Engineer: Which surface of the bacterial copper chaperone CopZ does this antibody Fv cover?

The target sequence: MESVSINVQGMSCGHCVSAVEGSVSKLSGVSSVKVDLGANLVEVTFDKEAVSLEKIKAEIEEQGYDVVA

The starting design: VH: QVQLVQSGAEVKKPGASVKVSCKGSGYTFTDYYIHWVRQAPGQRLEWIGEIDPEDGEPRYNQKFKGRVTLTVDISASTAYMELSSLRSEDTAVYYCARHNSDDPSYDIWGQGTLVTVSS VL: DVVMTQSPLSLPVTPGEPASISCRSSQSLVNKKGDNFLNWYLQKPGQSPQLLIYGASNRFSGVPDRFSGSGSGTDFTLKISRVEAEDVGVYYCMQMWGFPGTFGQGTKVEIK

Modelled complex:
């Protein structure tokens, strides 16, 4: 399992949290996801053999938010 | 018709608490977050917090740290905002609003509740 | 917090004439897809705010087509092509990009 913190802009409220956590948690290989609105971070723990970080970032951007780094 | 109806005006002394209700009708109450916003005389509209009616999970503006509590009663389709340790600068009109997540906006607002804090 | 700045703060108008209100944000409100997270609300005298424009340029249901929004990034404009007496009140811009969402100061539109 690998853990990363992803910088994300545009998450302005609790609905954004639910949207990101809901969509990312459904990716096969993701074990946990947590949004920190105040820090503009999405924290993800995942199996890199089952899912790529690039796929996780793409899922966040599909929800309408910008991955910065 | 979709509407949010709030409880009536309140007059309070400093140090007291106030609880404002916001009843939703004409839509599925649990499908939309309820946000709370206030407007003090001569001041900007200011976000207080939000609550997901589906699970009752609130989120607060840190400016109000520890003084605000948001709750819901799903069976009554009603959200509540309680503000404690009232100060004269808490005198404002308090609004609830329905958050539309598809087109991020407050598409339905309650009529507002005037809270006056005076000694 | 993202600071929203409106101008003018007071706008006396003659019915039938156009009106224009500016809103500027301290941060860009546009995402990589080009969506702008900027709303306009009208608070008529004695009433609560009502949604006019979402996404910088989209009229909310039931809003007359004399209202239009434009702009992107940090600079936004609300226009009323022909002001009517029922359009008096205070106009607010609001951003929903940064947490928490924040409002402008308001622009009071009144008949002169």
């Amino acid at each position: 399992m690998e853990s990363v913190s992803i910088n994300v802009q545009g998450m302005s409220c609790g609905h954004c949290v639910s949207a990101v956590e809901g969509s990312v948690s459904k990716l096969s290989g993701v074990s946990s996801v947590k949004v920190d609105l105040g820090a503009n971070l999405v924290e993800v723990t995942f199996d890199k053999e089952a899912v790529s970080l690039e796929k996780i970032k793409a899922e966040i951007e599909e929800q309408g938010y910008d991955v910065v780094a | 018709q979709v509407q949010l109806v709030q409880s009536g005006a309140e007059v309070k002394k400093p140090g007291a608490s106030v609880k404002v209700s916001c009843k939703g009708s004409g839509y599925t109450f649990t499908d939309y977050y309820i946000h709370w916003v206030r407007q003090a005389p001569g001041q900007r509209l200011e976000w207080i917090g939000e609550i997901d009616p589906e699970d009752g999970e609130p989120r607060y503006n840190q400016k109000f740290k520890g003084r605000v509590t948001l709750t819901v009663d799903i069976s009554a389709s009603t959200a509540y905002m309680e503000l404690s340790s009232l100060r004269s600068e808490d005198t404002a009109v308090y609004y609830c609003a329905r958050h539309n997540s598809d087109d991020p906006s407050y598409d339905i607002w309650g009529q507002g509740t005037l809270v006056t804090v005076s000694s | 917090d993202v600071v929203m700045t409106q101008s003018p703060l007071s706008l006396p108008v003659t019915p039938g004439e156009p009106a224009s209100i500016s809103c500027r944000s301290s941060q860009s409100l546009v995402n990589k897809k080009g969506d702008n997270f900027l709303n306009w609300y009208l608070q008529k005298p004695g009433q609560s705010p009502q949604l006019l424009i979402y996404g910088a340029s989209n009229r909310f249901s039931g809003v007359p087509d004399r209202f239009s929004g434009s702009g992107s990034g940090t600079d936004f404009t609300l226009k009323i092509s022909r002001v009517e007496a029922e359009d008096v009140g205070v106009y607010y811009c609001m951003q929903m990009w940064g947490f928490p969402g924040t409002f402008g100061q308001g622009t009071k539109v009144e008949i002169k």

Analyst: It covers the loop from Gln9 to Cys13, the helix beginning at Gly14 and His15, nearby Leu37, and an acidic stretch from Glu61 to Val67. Target residues have no prefix, while H: and L: mark the binder's heavy and light chains, each numbered sequentially. All structures and outcomes here are computed, so they are plausible predictions that no measurement has confirmed.

Engineer: What happens with H:S101N in CDR-H3 and L:G101N in CDR-L3?

Analyst: Predicted binding is much weaker than for the starting design. H:Ser101 rests against His15 and hydrogen-bonds to it, while L:Gly101 grazes Ser12. The candidate has no reliable placement on CopZ, so what the larger asparagines do is unknown.

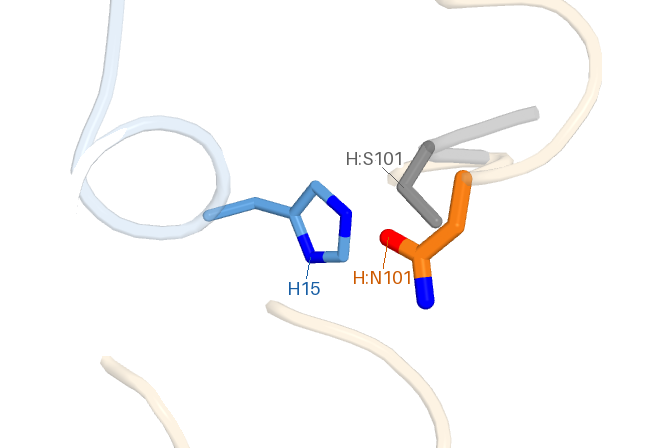
H:S101N near target His15, overlaid on the earlier pose, with the old side chain gray, the new one orange and the target blue. Dashes in these pictures mark polar contacts in a single prediction; the text counts only contacts that most of the models share.

Engineer: And H:H99Y in CDR-H3 with L:G101H?

Analyst: Predicted affinity decreases sharply. H:His99 originally brushes Cys13 and His15, and L:Gly101 lies by Ser12. Both replacements add bulk, but the model settles on no convincing complex that could show whether crowding is responsible.

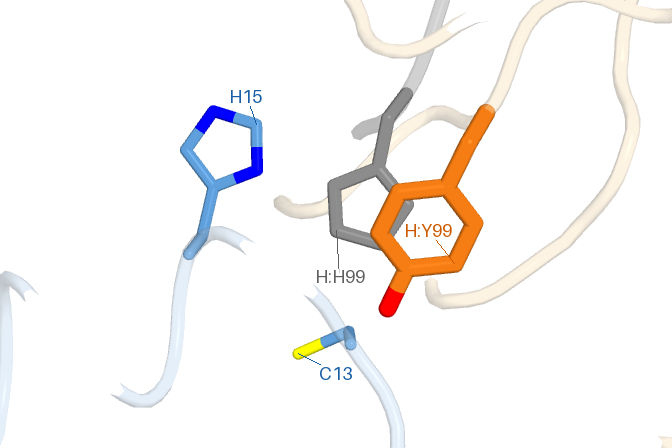
H:H99Y with target Cys13 and His15.

Engineer: What about H:Y33T in CDR-H1 and L:K32R in CDR-L1?

Analyst: Predicted binding is reduced. H:Tyr33 lies against Gly14 and His15 and hydrogen-bonds to Ser18 and the Gly14 backbone, whereas threonine keeps only the His15 packing. L:Arg32 reproduces the lysine's Glu61 salt bridge, Asp66 packing, and backbone-mediated hydrogen bonds with Asp66 and Val67. The missing tyrosine is therefore the likelier cause.

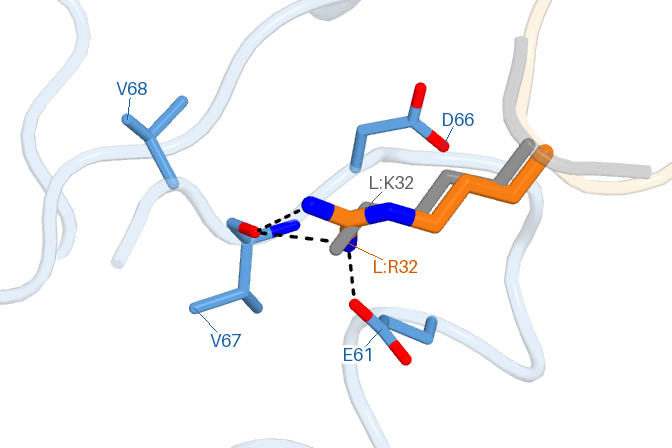
L:K32R with target Glu61, Asp66, Val67 and Val68.

Engineer: How does H:Y33S fare alongside H:S101N?

Analyst: The modelled interface deteriorates. H:Asn101 preserves the hydrogen bond and packing with His15, and L:Lys33 gains a bond to the Glu62 backbone, but H:Ser33 holds none of the tyrosine's contacts. Like threonine, serine seems too short to cover the start of the helix.

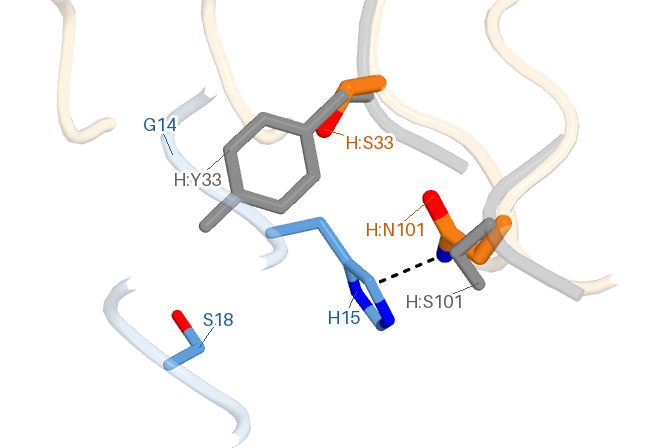
H:Y33S and H:S101N with target Gly14, His15 and Ser18.

Engineer: Suppose H:H99M is paired with L:G98Y in CDR-L3.

Analyst: That is predicted to destabilize the complex. H:Met99 packs against His15, which the histidine only skims, and L:Tyr98 adds a faint Gln9 contact to the glycine's light touch on Ser12. These contacts do not explain the decline.

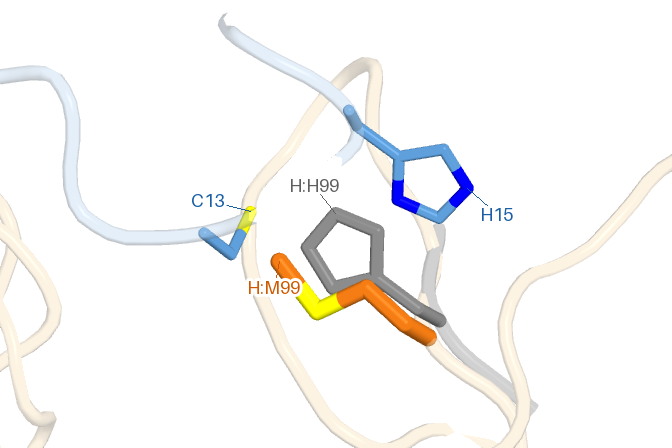
H:H99M with target Cys13 and His15.

Engineer: What do L:M96H and L:W97Y do in CDR-L3?

Analyst: Predicted binding is weaker. L:His96 keeps the methionine's hydrogen bond to Ser12, which uses the binder's backbone. L:Trp97 covers Gln9, Gly10 and Asp66, while tyrosine covers the first two and hydrogen-bonds to Asp66. That bond may not repay the lost packing, or the more polar histidine may be the liability.

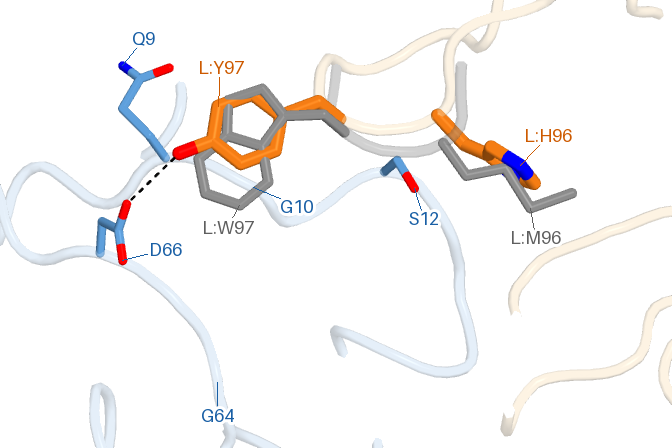
L:W97Y and L:M96H with target Gln9, Gly10, Ser12 and Asp66.

Engineer: And H:S101P alone?

Analyst: Predicted binding is improved, and this candidate replaces the starting design as the running best. Proline gives up the serine's hydrogen bond to His15 but still rests against it. Its ring restricts the backbone, so it may hold CDR-H3 in a suitable shape while offering His15 a nonpolar surface.

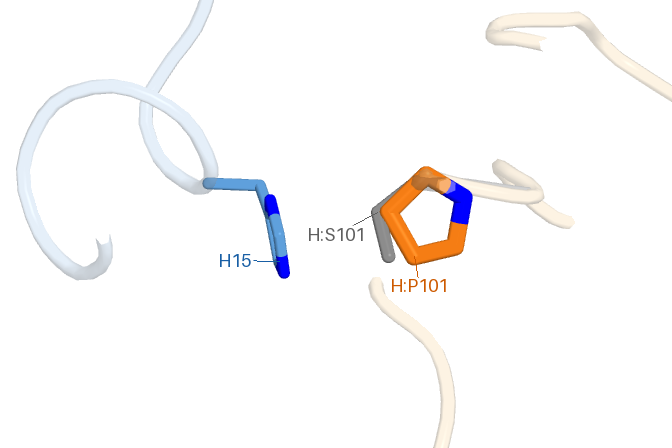
H:S101P with target His15.

Engineer: With that proline in place, how do L:M96H and L:W97Y behave?

Analyst: Predicted affinity decreases greatly against the running best. The Ser12 bond again survives, and tyrosine again trades Asp66 packing for a hydrogen bond. Elsewhere, H:Arg59, which lies against Leu37 in the running best, shifts to Val17. The pair is unfavorable in both settings, though the contacts leave the larger penalty unexplained.

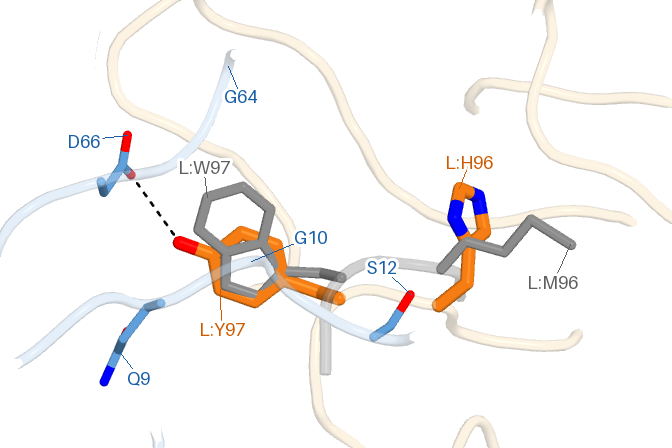
L:W97Y and L:M96H with target Gln9, Gly10, Ser12 and Asp66.

Engineer: What follows from H:R59F in CDR-H2 with L:W97T?

Analyst: The modelled interface deteriorates badly, leaving no trustworthy arrangement. The replacements remove the arginine beside Leu37 and the broad ring over Gln9, Gly10 and Asp66. Threonine probably cannot cover that patch, but either change could be responsible.

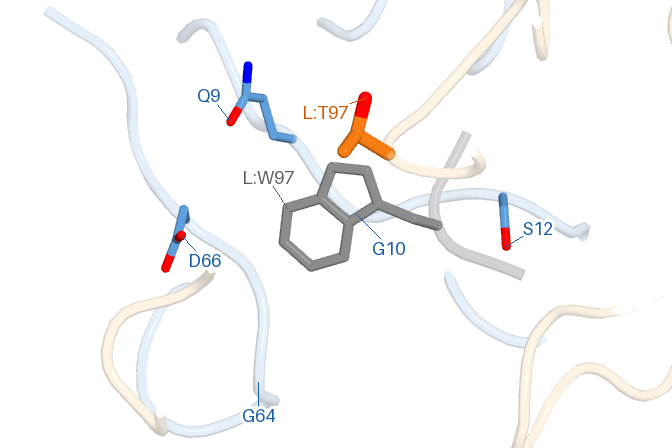
L:W97T with target Gln9, Gly10, Ser12 and Asp66.

Engineer: How about L:F37W in CDR-L1 and L:F99L in CDR-L3?

Analyst: Predicted binding is greatly reduced. L:Phe37 just reaches Gly64, whereas L:Phe99 sits against Ser12 and the target's Leu37. The new contacts are uncertain. Leucine remains hydrophobic but lacks a flat ring, which may matter, as may the tryptophan's extra bulk.

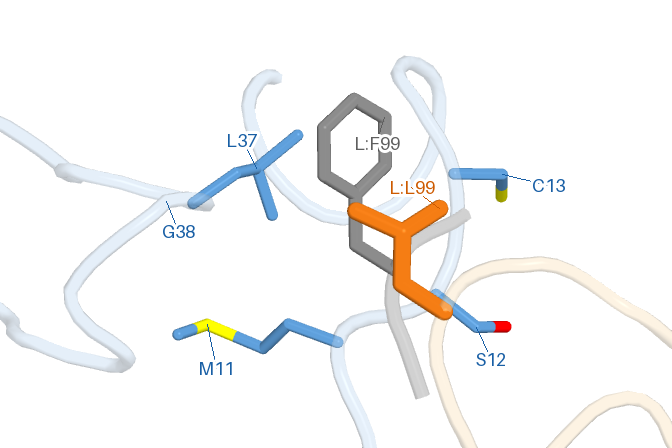
L:F99L with target Met11, Ser12, Cys13 and Leu37.

Engineer: And L:F99M with L:G101A?

Analyst: This candidate is predicted to destabilize the complex severely and cannot be placed reliably. Flexible methionine may be a poor substitute for the rigid ring against Ser12 and Leu37, though alanine also adds a methyl group where glycine approaches Ser12.

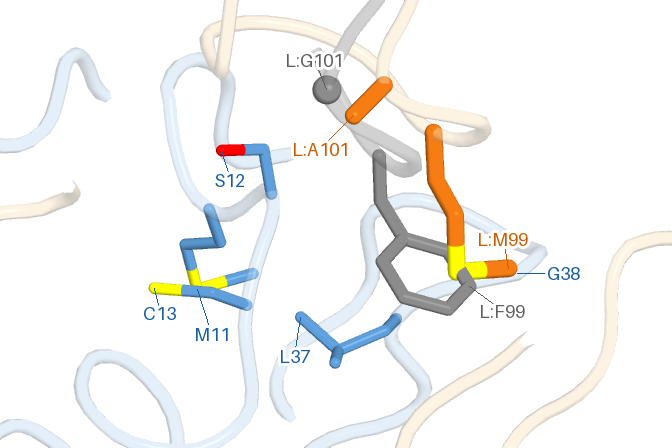
L:F99M and L:G101A with target Met11, Ser12, Cys13 and Leu37.

Engineer: What is the effect of H:Y33H with L:F99T?

Analyst: Predicted binding is far weaker, with no dependable geometry. In the running best, H:Tyr33 covers Gly14 and His15 and bonds to Ser18, while L:Phe99 meets Ser12 and Leu37. Smaller, polar side chains plausibly undermine both patches at once.

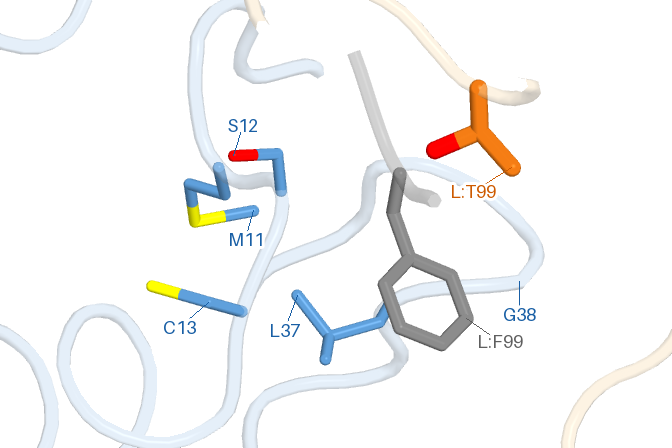
L:F99T with target Met11, Ser12, Cys13 and Leu37.

Engineer: What if both CDR-L3 glycines change, through L:G98N and L:G101Q?

Analyst: Predicted affinity decreases. Where the glycines only skim the target loop, L:Asn98 hydrogen-bonds to Gln9 and the Gly10 backbone, and L:Gln101 to the Ser12 backbone. However, H:Tyr33 trades its Ser18 bond for one to the His15 backbone, H:Arg59 moves from Leu37 to Gly14 and Val17, and L:Asn31 loses its bond to the Gly64 backbone. The added bonds seem to come at the expense of the surrounding fit.

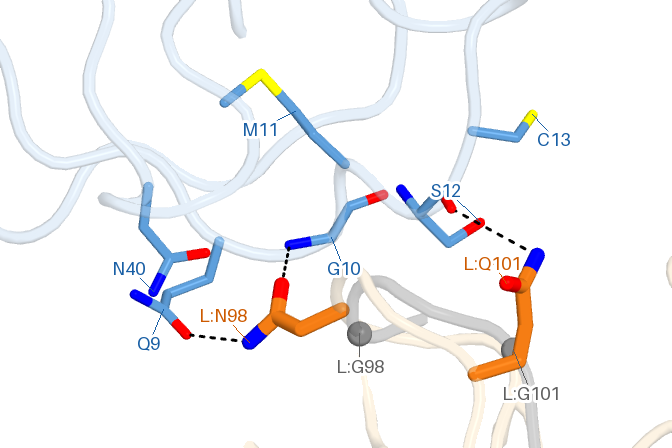
L:G98N and L:G101Q with target Gln9, Gly10, Met11 and Ser12.

Engineer: How does H:P104R in CDR-H3 do with L:W97F?

Analyst: Predicted affinity increases, and both replacements join the running best. H:Pro104 has no lasting target contact, but the long arginine donates hydrogen bonds to Ser12 and the Gly10 backbone. L:Phe97 still covers Gln9 and Gly10, although the Asp66 packing and the bond from L:Asn31 to Gly64 are lost. The arginine's reach plausibly outweighs those losses, but its contribution is not isolated.

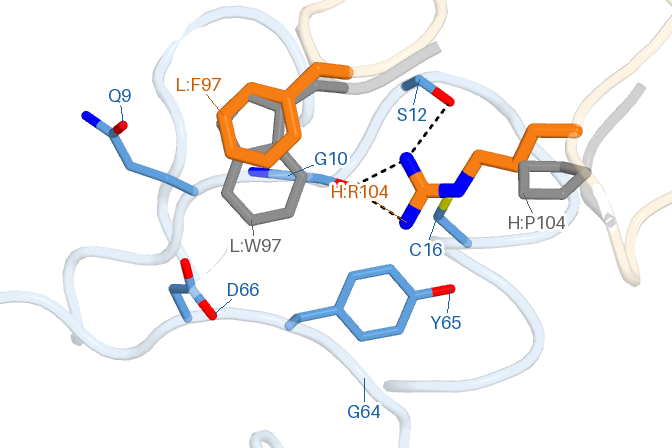
L:W97F and H:P104R with target Gln9, Gly10, Ser12, Gly64 and Asp66.

Engineer: From there, what about H:R59V and L:F97Q?

Analyst: Predicted binding is sharply reduced, and no credible complex emerges. Valine may be too short to reach Leu37 as arginine does, and glutamine puts a flexible amide in place of the flat face over Gln9 and Gly10. Glycine leaves its backbone exposed, which often suits an aromatic partner.

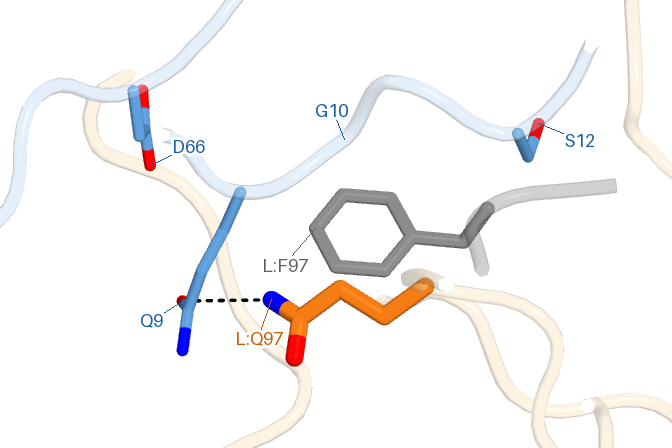
L:F97Q with target Gln9, Gly10, Ser12 and Asp66.

Engineer: And L:F97L with L:F99E?

Analyst: The modelled interface deteriorates greatly. One ring is removed from Gln9 and Gly10, the other from Ser12 and Leu37. The new contacts cannot be assigned, but burying a charged glutamate beside leucine would probably be costly.

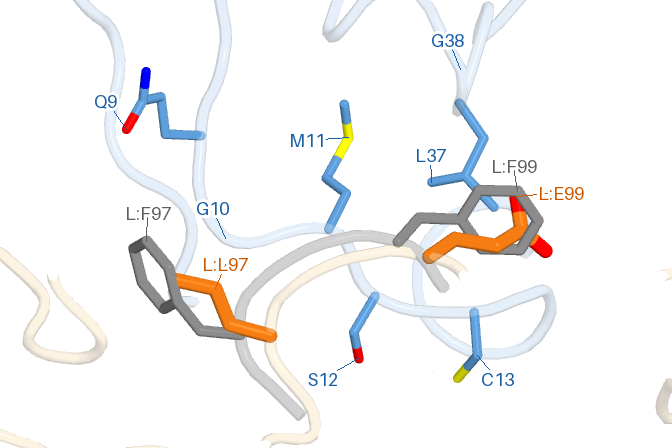
L:F99E and L:F97L, overlaid on the earlier pose, with target Gln9, Gly10, Ser12 and Leu37.

Engineer: What does L:N31W in CDR-L1 do with L:F99M?

Analyst: Predicted affinity decreases steeply, and the binder's position becomes uncertain. L:Asn31 lightly touches Gly64 and Asp66 in the running best, and tryptophan may not fit there. Losing the ring against Ser12 and Leu37 is again a suspect, since every candidate lacking L:Phe99 fares similarly.

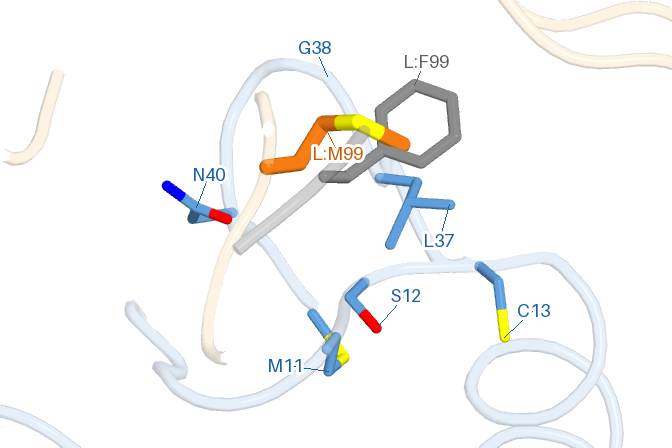
L:F99M with target Met11, Ser12, Cys13 and Leu37.

Engineer: How about L:D35N in CDR-L1 with L:G98A?

Analyst: The pair is predicted to stabilize the complex and enters the running best. Neither L:Asp35 nor L:Asn35 steadily contacts CopZ, and L:Ala98 grazes Met11 and Ser12 as glycine does. The gains lie elsewhere, with L:Asn31 bonding to the Gly64 backbone again and L:Lys33 to the Glu62 backbone. Removing a negative charge may help CDR-L1 approach the acidic stretch, and alanine may steady CDR-L3, but their effects cannot be separated.

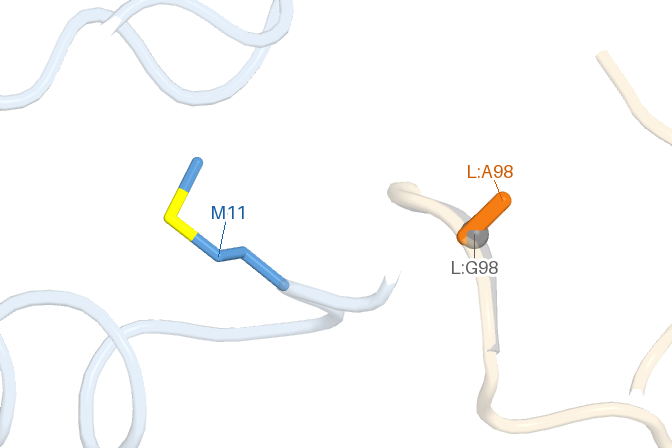
L:G98A with target Met11.

Engineer: Which design is best overall?

Analyst: That last candidate, which carries H:S101P, H:P104R, L:D35N, L:W97F and L:G98A. Its predicted binding is much stronger than the starting design's, and its interface is modelled with confidence.

Its sequence: VH: QVQLVQSGAEVKKPGASVKVSCKGSGYTFTDYYIHWVRQAPGQRLEWIGEIDPEDGEPRYNQKFKGRVTLTVDISASTAYMELSSLRSEDTAVYYCARHNPDDRSYDIWGQGTLVTVSS VL: DVVMTQSPLSLPVTPGEPASISCRSSQSLVNKKGNNFLNWYLQKPGQSPQLLIYGASNRFSGVPDRFSGSGSGTDFTLKISRVEAEDVGVYYCMQMFAFPGTFGQGTKVEIK

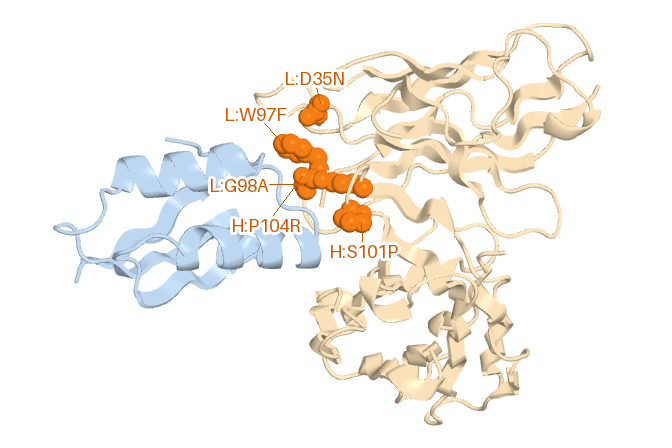
The whole final complex, with CopZ pale blue, the binder pale orange and side chains that differ from the start as orange spheres.

Engineer: So what does this target want from a binder?

Analyst: The predictions favor three aromatic faces: H:Tyr33 over Gly14 and His15, L:Phe97 over Gln9 and Gly10, and L:Phe99 against Ser12 and Leu37. In CDR-H3 they favor compact H:Pro101 beside His15 and a long hydrogen-bond donor, H:Arg104, reaching Gly10 and Ser12. Around these, H:Glu50 meets Cys13 and the Gly14 backbone, H:Arg59 lies against Leu37, and the L:Met96 backbone bonds to Ser12. The acidic stretch appears to suit a polar, positive CDR-L1, with L:Lys32 pairing with Glu61, L:Asn31 and L:Lys33 bonding to the target backbone, and neutral L:Asn35 in support.

The predictions argue against giving up those rings or putting large side chains at L:98 and L:101, although this evidence comes from paired replacements. They also suggest that extra hydrogen bonds are no guarantee of a better interface, so each should be weighed against the contacts it displaces.